The binder covers a surface of loops and short strands on a DapH/DapD/GlmU-related protein from the Terrabacteria group, where acidic side chains lie among prolines and other nonpolar residues.

Target sequence: KDELIFEGYTKREPVIIEDRVWIGARCIILPGVTIGKGATVGAGAVVTKDVPPYTVVAGNPAKVVKYKLGNESQNYTQEKLKI

Starting antibody Fv: VH: EVQLQQSGAELVKPGASVKLSCTASGFTITKYWVHWVKQRPEKGLEWIGRIYPGKSYAKYDPKFQDKATITADTSSNTAYLQLSSLTSEDTAVYYCAGTNSGLIEYWGQGTTLTVSS VL: DIQMTQSPASLSASVGETVTITCRASGNEELVVAWYQQKQGKSPQLLVYNTYFLADGVPSRFSGSGSGTQYSLKINSLQPEDFGSYYCQHVYDPPYTFGGGTKLEIK

Here is the predicted structure of the unmutated complex.
């Protein structure tokens, strides 16, 4: 009954969410974006680019605001974090 | 043990096409990315593109978009790189690598392609 | 597309020295960089991911740093097994371009 209004929409690119990703409320994630393993997307973020594994992104447009330790790497729970 | 096993060396004539393979063991490619990388001795490493086999979704560096086609067969756990209209510029070692979009920990042994008259 | 300009292209150093390899990105945006080591006749191996973090099994004499458009790999107290080629790679949105490489040779 109702017609589609997507006459300008021609892209069919998936959003891919790798394992152990947490996504906050009210985020916008554009087509074709991959959210890397272990990443966190802060609430309200607008994600326009891929999110690297084990990072926290936030804002509009979202950018990396923090790096996380990988849960599988014991080498990064010690004094090797010298940022 | 995670391994990426690549097909053997190829010697081909200019103008032909070739399809290189990369078979994974120790993980199922369906949930991971497979990248392809070209290495010529004088040019170093060049990223060709990647595929997420679970959705048949490939992305390419624009400079390879008319040269390379990346596909995968999840039933055989194998990714493929097809190169068309071969020239001497395509003579190189080609690597497949995985397993994540921005974290590439595992590399195949490489396949040498020689394009010669 | 981001281009990575890696320097120096080649470098001679002695065991025990400290060396630094740099990559400069085109553009103005903050990046995420990986570093790889490739020994003669072998596949590349990951050294550093997410700019700062060592891959499993990589000795602590390696370190990654950088921000903005400039990124570095530092190797303290070179060992005989460290000679080979090194590549940076931009990994924060495809295409994931590599730097041109640095060949590290024994002096």
């Amino acid at each position: 009954k109702d017609e589609l209004i997507f006459e300008g929409y021609t892209k069919r690119e998936p959003v891919i969410i790798e394992d152990r990703v947490w996504i906050g409320a009210r985020c916008i994630i554009l087509p074709g974006v991959t959210i890397g393993k272990g990443a966190t997307v802060g609430a309200g973020a607008v994600v326009t680019k891929d999110v690297p594994p084990y990072t926290v992104v936030a804002g509009n447009p979202a950018k990396v605001v923090k790096y996380k330790l990988g849960n599988e790497s014991q080498n990064y729970t010690q004094e090797k974090l010298k940022i | 043990e995670v391994q990426l096993q690549q097909s053997g060396a190829e010697l081909v004539k200019p103008g032909a096409s070739v399809k290189l393979s990369c078979t994974a063991s120790g993980f199922t490619i369906t949930k991971y990315w497979v990248h392809w990388v070209k290495q010529r001795p004088e040019k170093g490493l060049e990223w060709i593109g990647r595929i997420y086999p679970g959705k048949s979704y490939a992305k390419y560096d624009p400079k390879f978009q008319d040269k390379a086609t990346i596909t995968a067969d999840t039933s055989s756990n194998t990714a493929y790189l097809q190169l068309s209209s071969l020239t001497s510029e395509d003579t190189a070692v080609y690597y497949c690598a995985g397993t994540n979009s921005g974290l590439i920990e595992y590399w195949g042994q490489g396949t040498t392609l020689t394009v010669s008259s | 597309d981001i281009q990575m300009t890696q320097s120096p292209a080649s470098l001679s150093a002695s065991v025990g020295e400290t060396v630094t390899i740099t990559c400069r990105a085109s553009g103005n945006e903050e990046l995420v960089v990986a570093w790889y080591q490739q020994k003669q006749g072998k596949s590349p191996q990951l050294l550093v991911y997410n700019t700062y973090f060592l891959a499993d099994g990589v000795p602590s004499r390696f370190s990654g740093s950088g921000s903005g458009t400039q990124y570095s790999l530092k190797i303290n107290s070179l060992q005989p097994e460290d000679f080979g080629s090194y590549y940076c790679q931009h990994v924060y949105d495809p295409p994931y371009t590599f730097g041109g490489g640095t060949k590290l040779e024994i002096k």

Numbering runs sequentially along each chain, with no antibody scheme applied. Every structure and binding effect here is computed, not measured. Each step mutates the reference, the best design so far.

## Step 1: Three loops

Q: What do heavy Trp33Phe/Asn100His and light Tyr92Trp do together?

A: Predicted affinity is essentially unchanged, and the reference stays. Heavy Phe33 adds contact with target Glu18, which heavy His100 hydrogen-bonds, while light Trp92 bonds to the backbone of target Asp50. These extra contacts bring no net benefit.

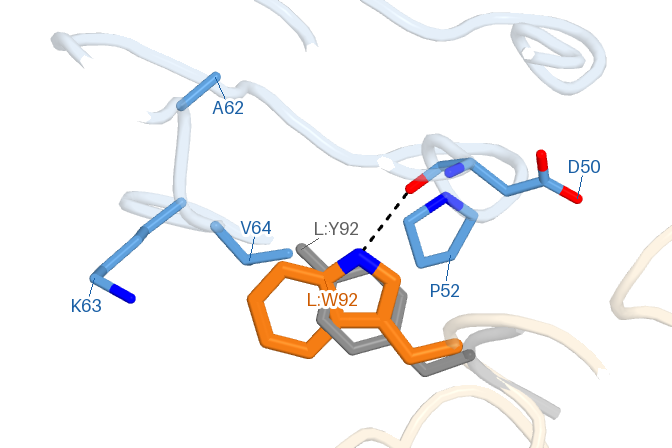
Light Tyr92Trp near target Asp50, Pro52 and Val64, with the old side chain gray, the new one orange and target residues blue. Dashes in these pictures mark polar contacts in a single prediction; a bond that most other predictions lack is treated as absent in the text.

## Step 2: Two tyrosines and an aspartate

Q: How about heavy Tyr52Val/Tyr57Thr with light Asp93Lys?

A: Predicted affinity falls sharply, and no reliable pose emerges. Losing the rings that cover target Glu13, Pro14 and Ile16 may be responsible, but so may placing a positive charge beside target Lys49.

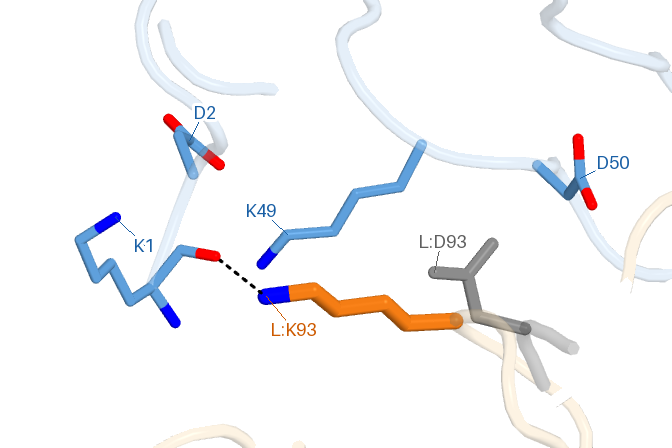
Light Asp93Lys with target Lys49 and Asp50.

## Step 3: Charge at heavy 50

Q: What does heavy Arg50Glu do?

A: It is predicted to diminish binding greatly. The CDR-H2 arginine forms a salt bridge with target Asp50, which glutamate would presumably repel, though the variant cannot be placed with confidence.

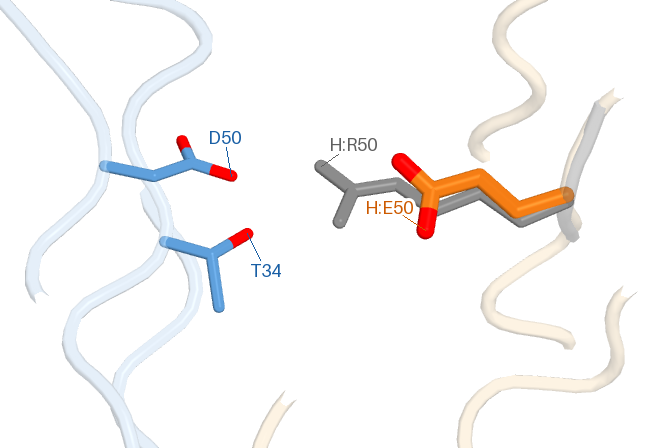
Heavy Arg50Glu laid onto the reference pose, with target Thr34 and Asp50.

## Step 4: An amide in CDR-L2

Q: How does light Tyr52Asn fare?

A: It scores below the reference. Tyrosine rests against target Tyr67 and Ile83, whereas the shorter asparagine makes no lasting contact. The pose shifts, and light Asn50 also loses touch with target Tyr67.

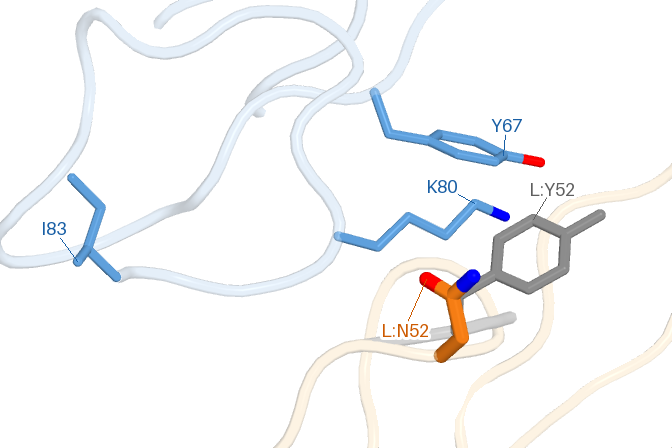
Light Tyr52Asn with target Tyr67 and Ile83.

## Step 5: The ring at heavy 33

Q: What happens with heavy Trp33His?

A: Predicted affinity rises, making this the new reference. Histidine keeps tryptophan's contacts with target Ile16 and Thr34 and adds a hydrogen bond to target Glu18, while heavy Arg50 gains one to that threonine. A compact polar ring seems to suit this partly acidic patch.

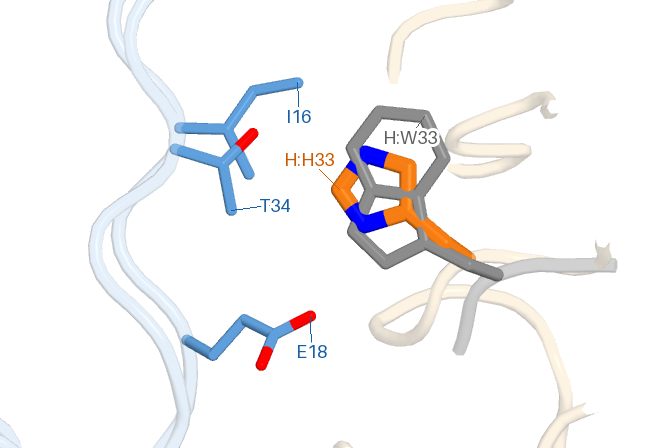
Heavy Trp33His with target Ile16, Glu18 and Thr34.

## Step 6: A tyrosine and two threonines

Q: What about heavy Lys55Tyr with light Leu31Thr/Val91Thr?

A: The trio is predicted to boost binding and is carried forward. In the reference, heavy Lys55 touches target Pro14; tyrosine covers Ile16 as well. Neither threonine contacts the target consistently, so broader nonpolar packing is a plausible explanation, but no mutation is tested alone.

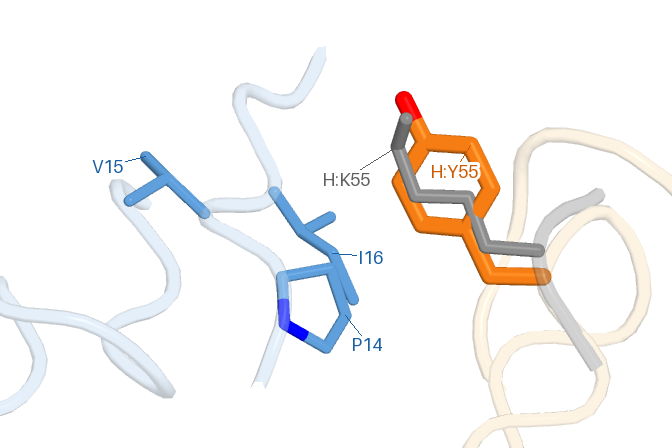
Heavy Lys55Tyr with target Pro14 and Ile16.

## Step 7: Branched side chains

Q: Where do heavy Thr99Ile and light Asn50Val/Asp56Thr lead?

A: Predicted affinity is higher, and all three join the reference. Light Val50 trades a hydrogen bond to the backbone of target Pro53 for packing against that proline, still touching target Tyr67. The other two new residues make no stable contact.

Elsewhere, heavy Tyr32 and Ser101 gain hydrogen bonds to target Asp19 and Glu18 respectively, while heavy Asn100 loses its bond to that glutamate. No single mutation can take the credit.

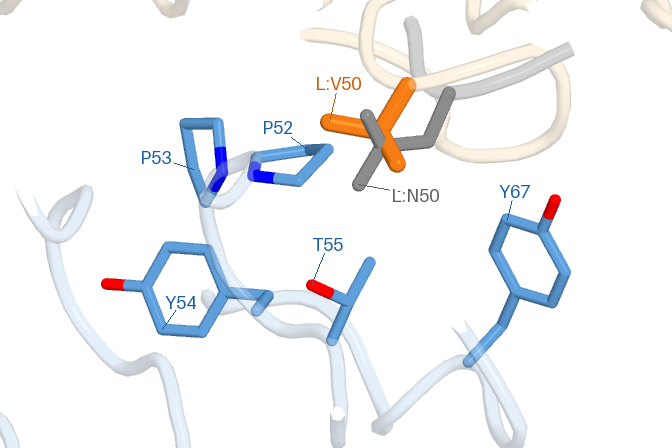
Light Asn50Val with target Pro53 and Tyr67.

## Step 8: Shape at heavy 52

Q: What does heavy Tyr52Ile do on its own?

A: It scores far below the reference. Isoleucine still touches target Ile16, but the binder shifts, losing hydrogen bonds to target Asp19 and Thr34 while gaining others. The flat tyrosine may set the binder's position in a way a branched side chain cannot.

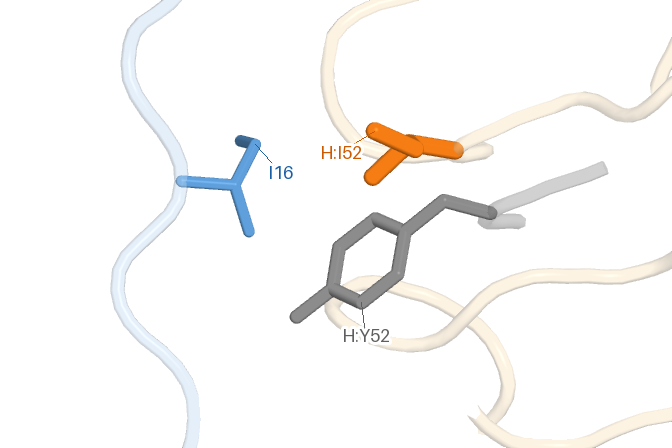
Heavy Tyr52Ile with target Ile16.

## Step 9: Charges in CDR-L2

Q: How does light Phe53Glu/Ala55Arg/Thr56Arg compare?

A: It scores about level with the reference and is not kept. Light Phe53 lies against target Tyr54, Tyr67 and Lys68; glutamate instead touches target Leu69 and hydrogen-bonds Ser73 and the Gly70 backbone, perhaps an even trade. Neither arginine settles on the target.

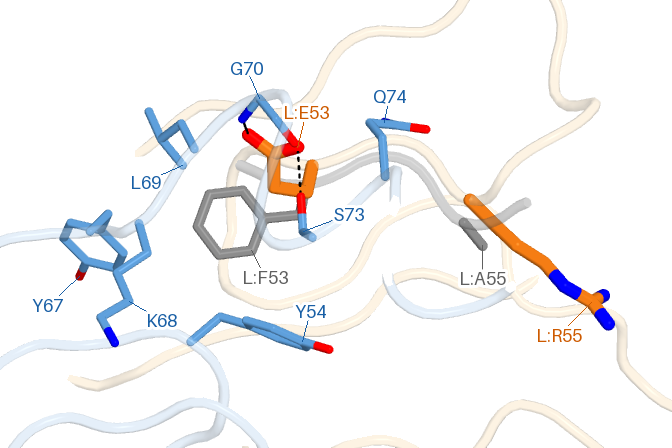
Light Phe53Glu/Ala55Arg with target Tyr54, Tyr67, Leu69 and Ser73.

## Step 10: Size in CDR-H3

Q: What is the effect of heavy Gly102Leu?

A: It is predicted to destabilize the complex severely. Glycine only grazes target Pro53, while leucine meets both Pro52 and Pro53. However, the pose moves and heavy Tyr32, His33 and Arg50 each lose a hydrogen bond, suggesting too little room for the added bulk.

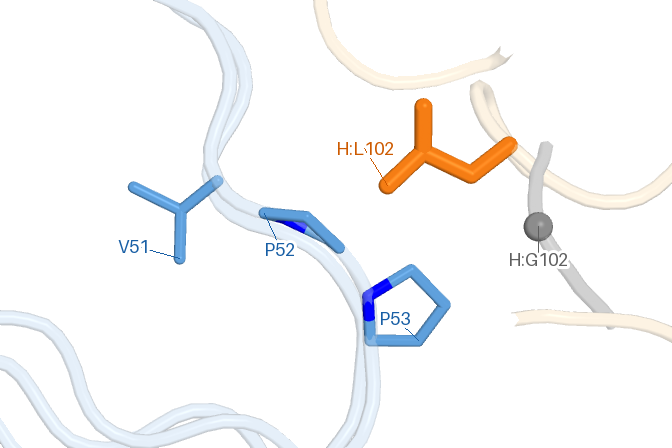
Heavy Gly102Leu with target Pro52 and Pro53.

## Step 11: CDR-H2 and the framework

Q: What follows from heavy Tyr52Arg/Tyr57Gly with light Tyr49Met?

A: Predicted affinity is far lower, with no trustworthy pose to inspect. The heavy tyrosines cover target Glu13, Pro14, Ile16 and Gly32, whereas light Tyr49 merely brushes the target, so the heavy mutations are the likelier cause.

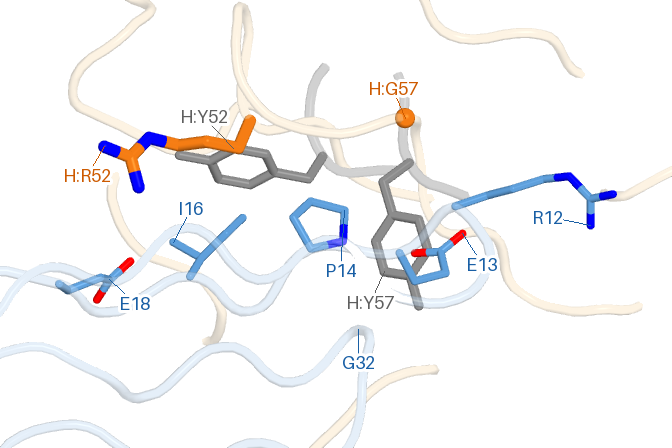
Heavy Tyr52Arg/Tyr57Gly with target Glu13, Pro14, Ile16 and Gly32.

## Step 12: Leucine in CDR-L3

Q: And light Tyr92Leu?

A: Predicted affinity falls. Tyrosine spans target Asp50, Pro52 and Val64, but leucine reaches only the proline. The pose shifts and neighboring light Asp93 loses its contacts, so the ring's breadth appears to matter.

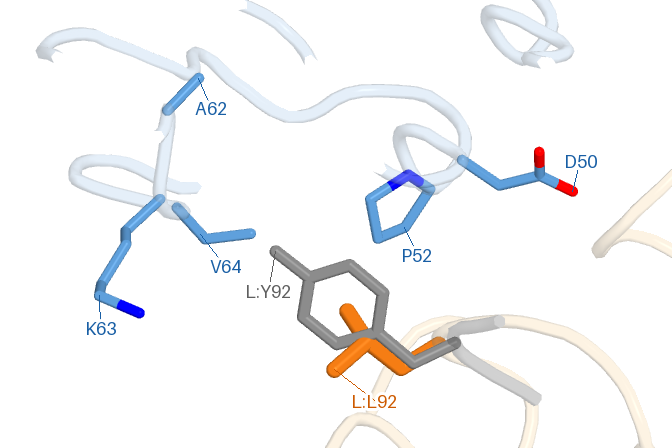
Light Tyr92Leu with target Asp50, Pro52 and Val64.

## Step 13: Two glycines and a phenylalanine

Q: How do heavy Tyr52Gly/Ser101Gly and light Thr56Phe perform?

A: They are predicted to diminish binding substantially. Heavy Gly52 loses hold of target Ile16, and heavy Gly101 keeps only the backbone one of serine's two bonds to target Glu18. Light Phe56 reaches target Gln78, but in the shifted pose heavy Tyr55 loses its packing.

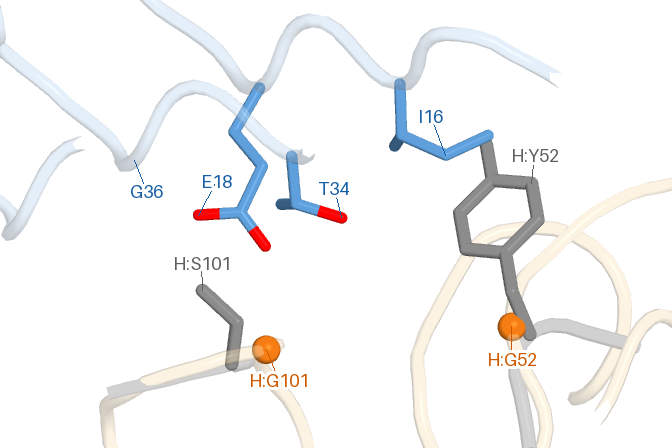
Heavy Tyr52Gly/Ser101Gly with target Ile16, Glu18 and Thr34.

## Step 14: Both CDR2 loops

Q: What comes of heavy Tyr52Leu/Lys59Thr with light Tyr52Phe?

A: The variant scores far below the reference. Heavy Leu52 retains contact with target Ile16, and light Phe52 with target Tyr67, but heavy Thr59 loses lysine's bond to the backbone of target Gly32. The pose shifts, as in step 8, which makes heavy position 52 a suspect.

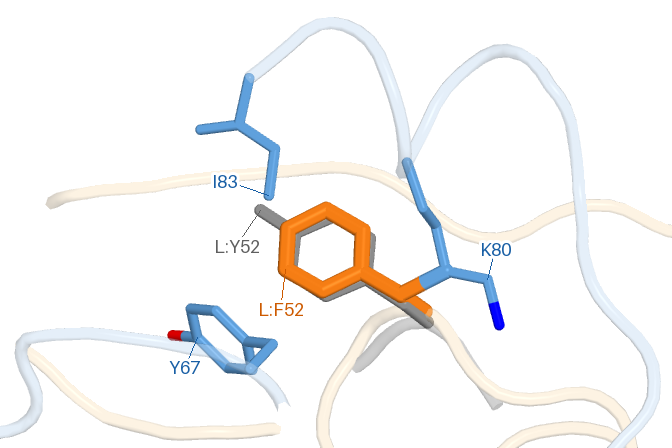
Light Tyr52Phe with target Tyr67.

## Step 15: Two lysines and an aspartate

Q: What do heavy Arg50Lys and light Tyr49Asp/Ala55Lys do?

A: Predicted affinity falls steeply. Heavy Lys50 preserves the salt bridge to target Asp50 but not the hydrogen bond to target Thr34. Arginine's broader tip may be needed to reach both, although the light mutations could contribute even without persistent target contacts.

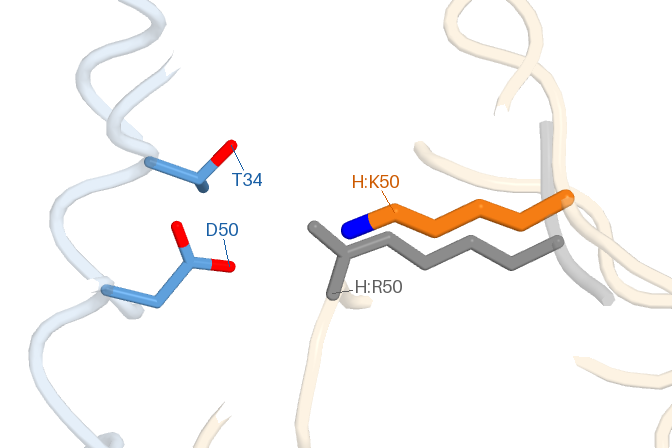
Heavy Arg50Lys with target Thr34 and Asp50.

## What the predictions favor

The best design is the reference from step 7, which scores far above the start. It carries heavy Trp33His/Lys55Tyr/Thr99Ile and light Leu31Thr/Asn50Val/Asp56Thr/Val91Thr.

Final sequence: VH: EVQLQQSGAELVKPGASVKLSCTASGFTITKYHVHWVKQRPEKGLEWIGRIYPGYSYAKYDPKFQDKATITADTSSNTAYLQLSSLTSEDTAVYYCAGINSGLIEYWGQGTTLTVSS VL: DIQMTQSPASLSASVGETVTITCRASGNEETVVAWYQQKQGKSPQLLVYVTYFLATGVPSRFSGSGSGTQYSLKINSLQPEDFGSYYCQHTYDPPYTFGGGTKLEIK

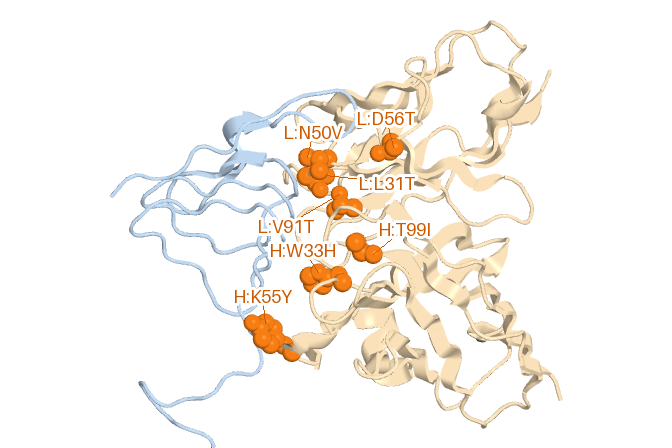
The final complex, with the target pale blue, the binder pale orange and side chains that differ from the start as orange spheres.

The predictions favor aromatic cover over the target's nonpolar patches. Tyrosines at heavy 52, 55 and 57 cover the region around target Pro14 and Ile16, and every variant lacking heavy Tyr52 scores far below its reference. Tyrosines are also preferred at light 52, against target Tyr67, and light 92, across target Pro52 and Val64. Light Val50 fits beside target Pro53, though it is introduced only in combination.

For the target's acids, they favor well-placed hydrogen-bond donors: heavy His33 and Ser101 for Glu18, heavy Tyr32 for Asp19, and heavy Arg50 linking target Asp50 and Thr34.

They argue against an acid at heavy 50, bulk at heavy 102, and aliphatic substitutes for the rings at heavy 52 and light 92. On this surface, an added contact seems to be worth little if it displaces the hydrogen bonds already there.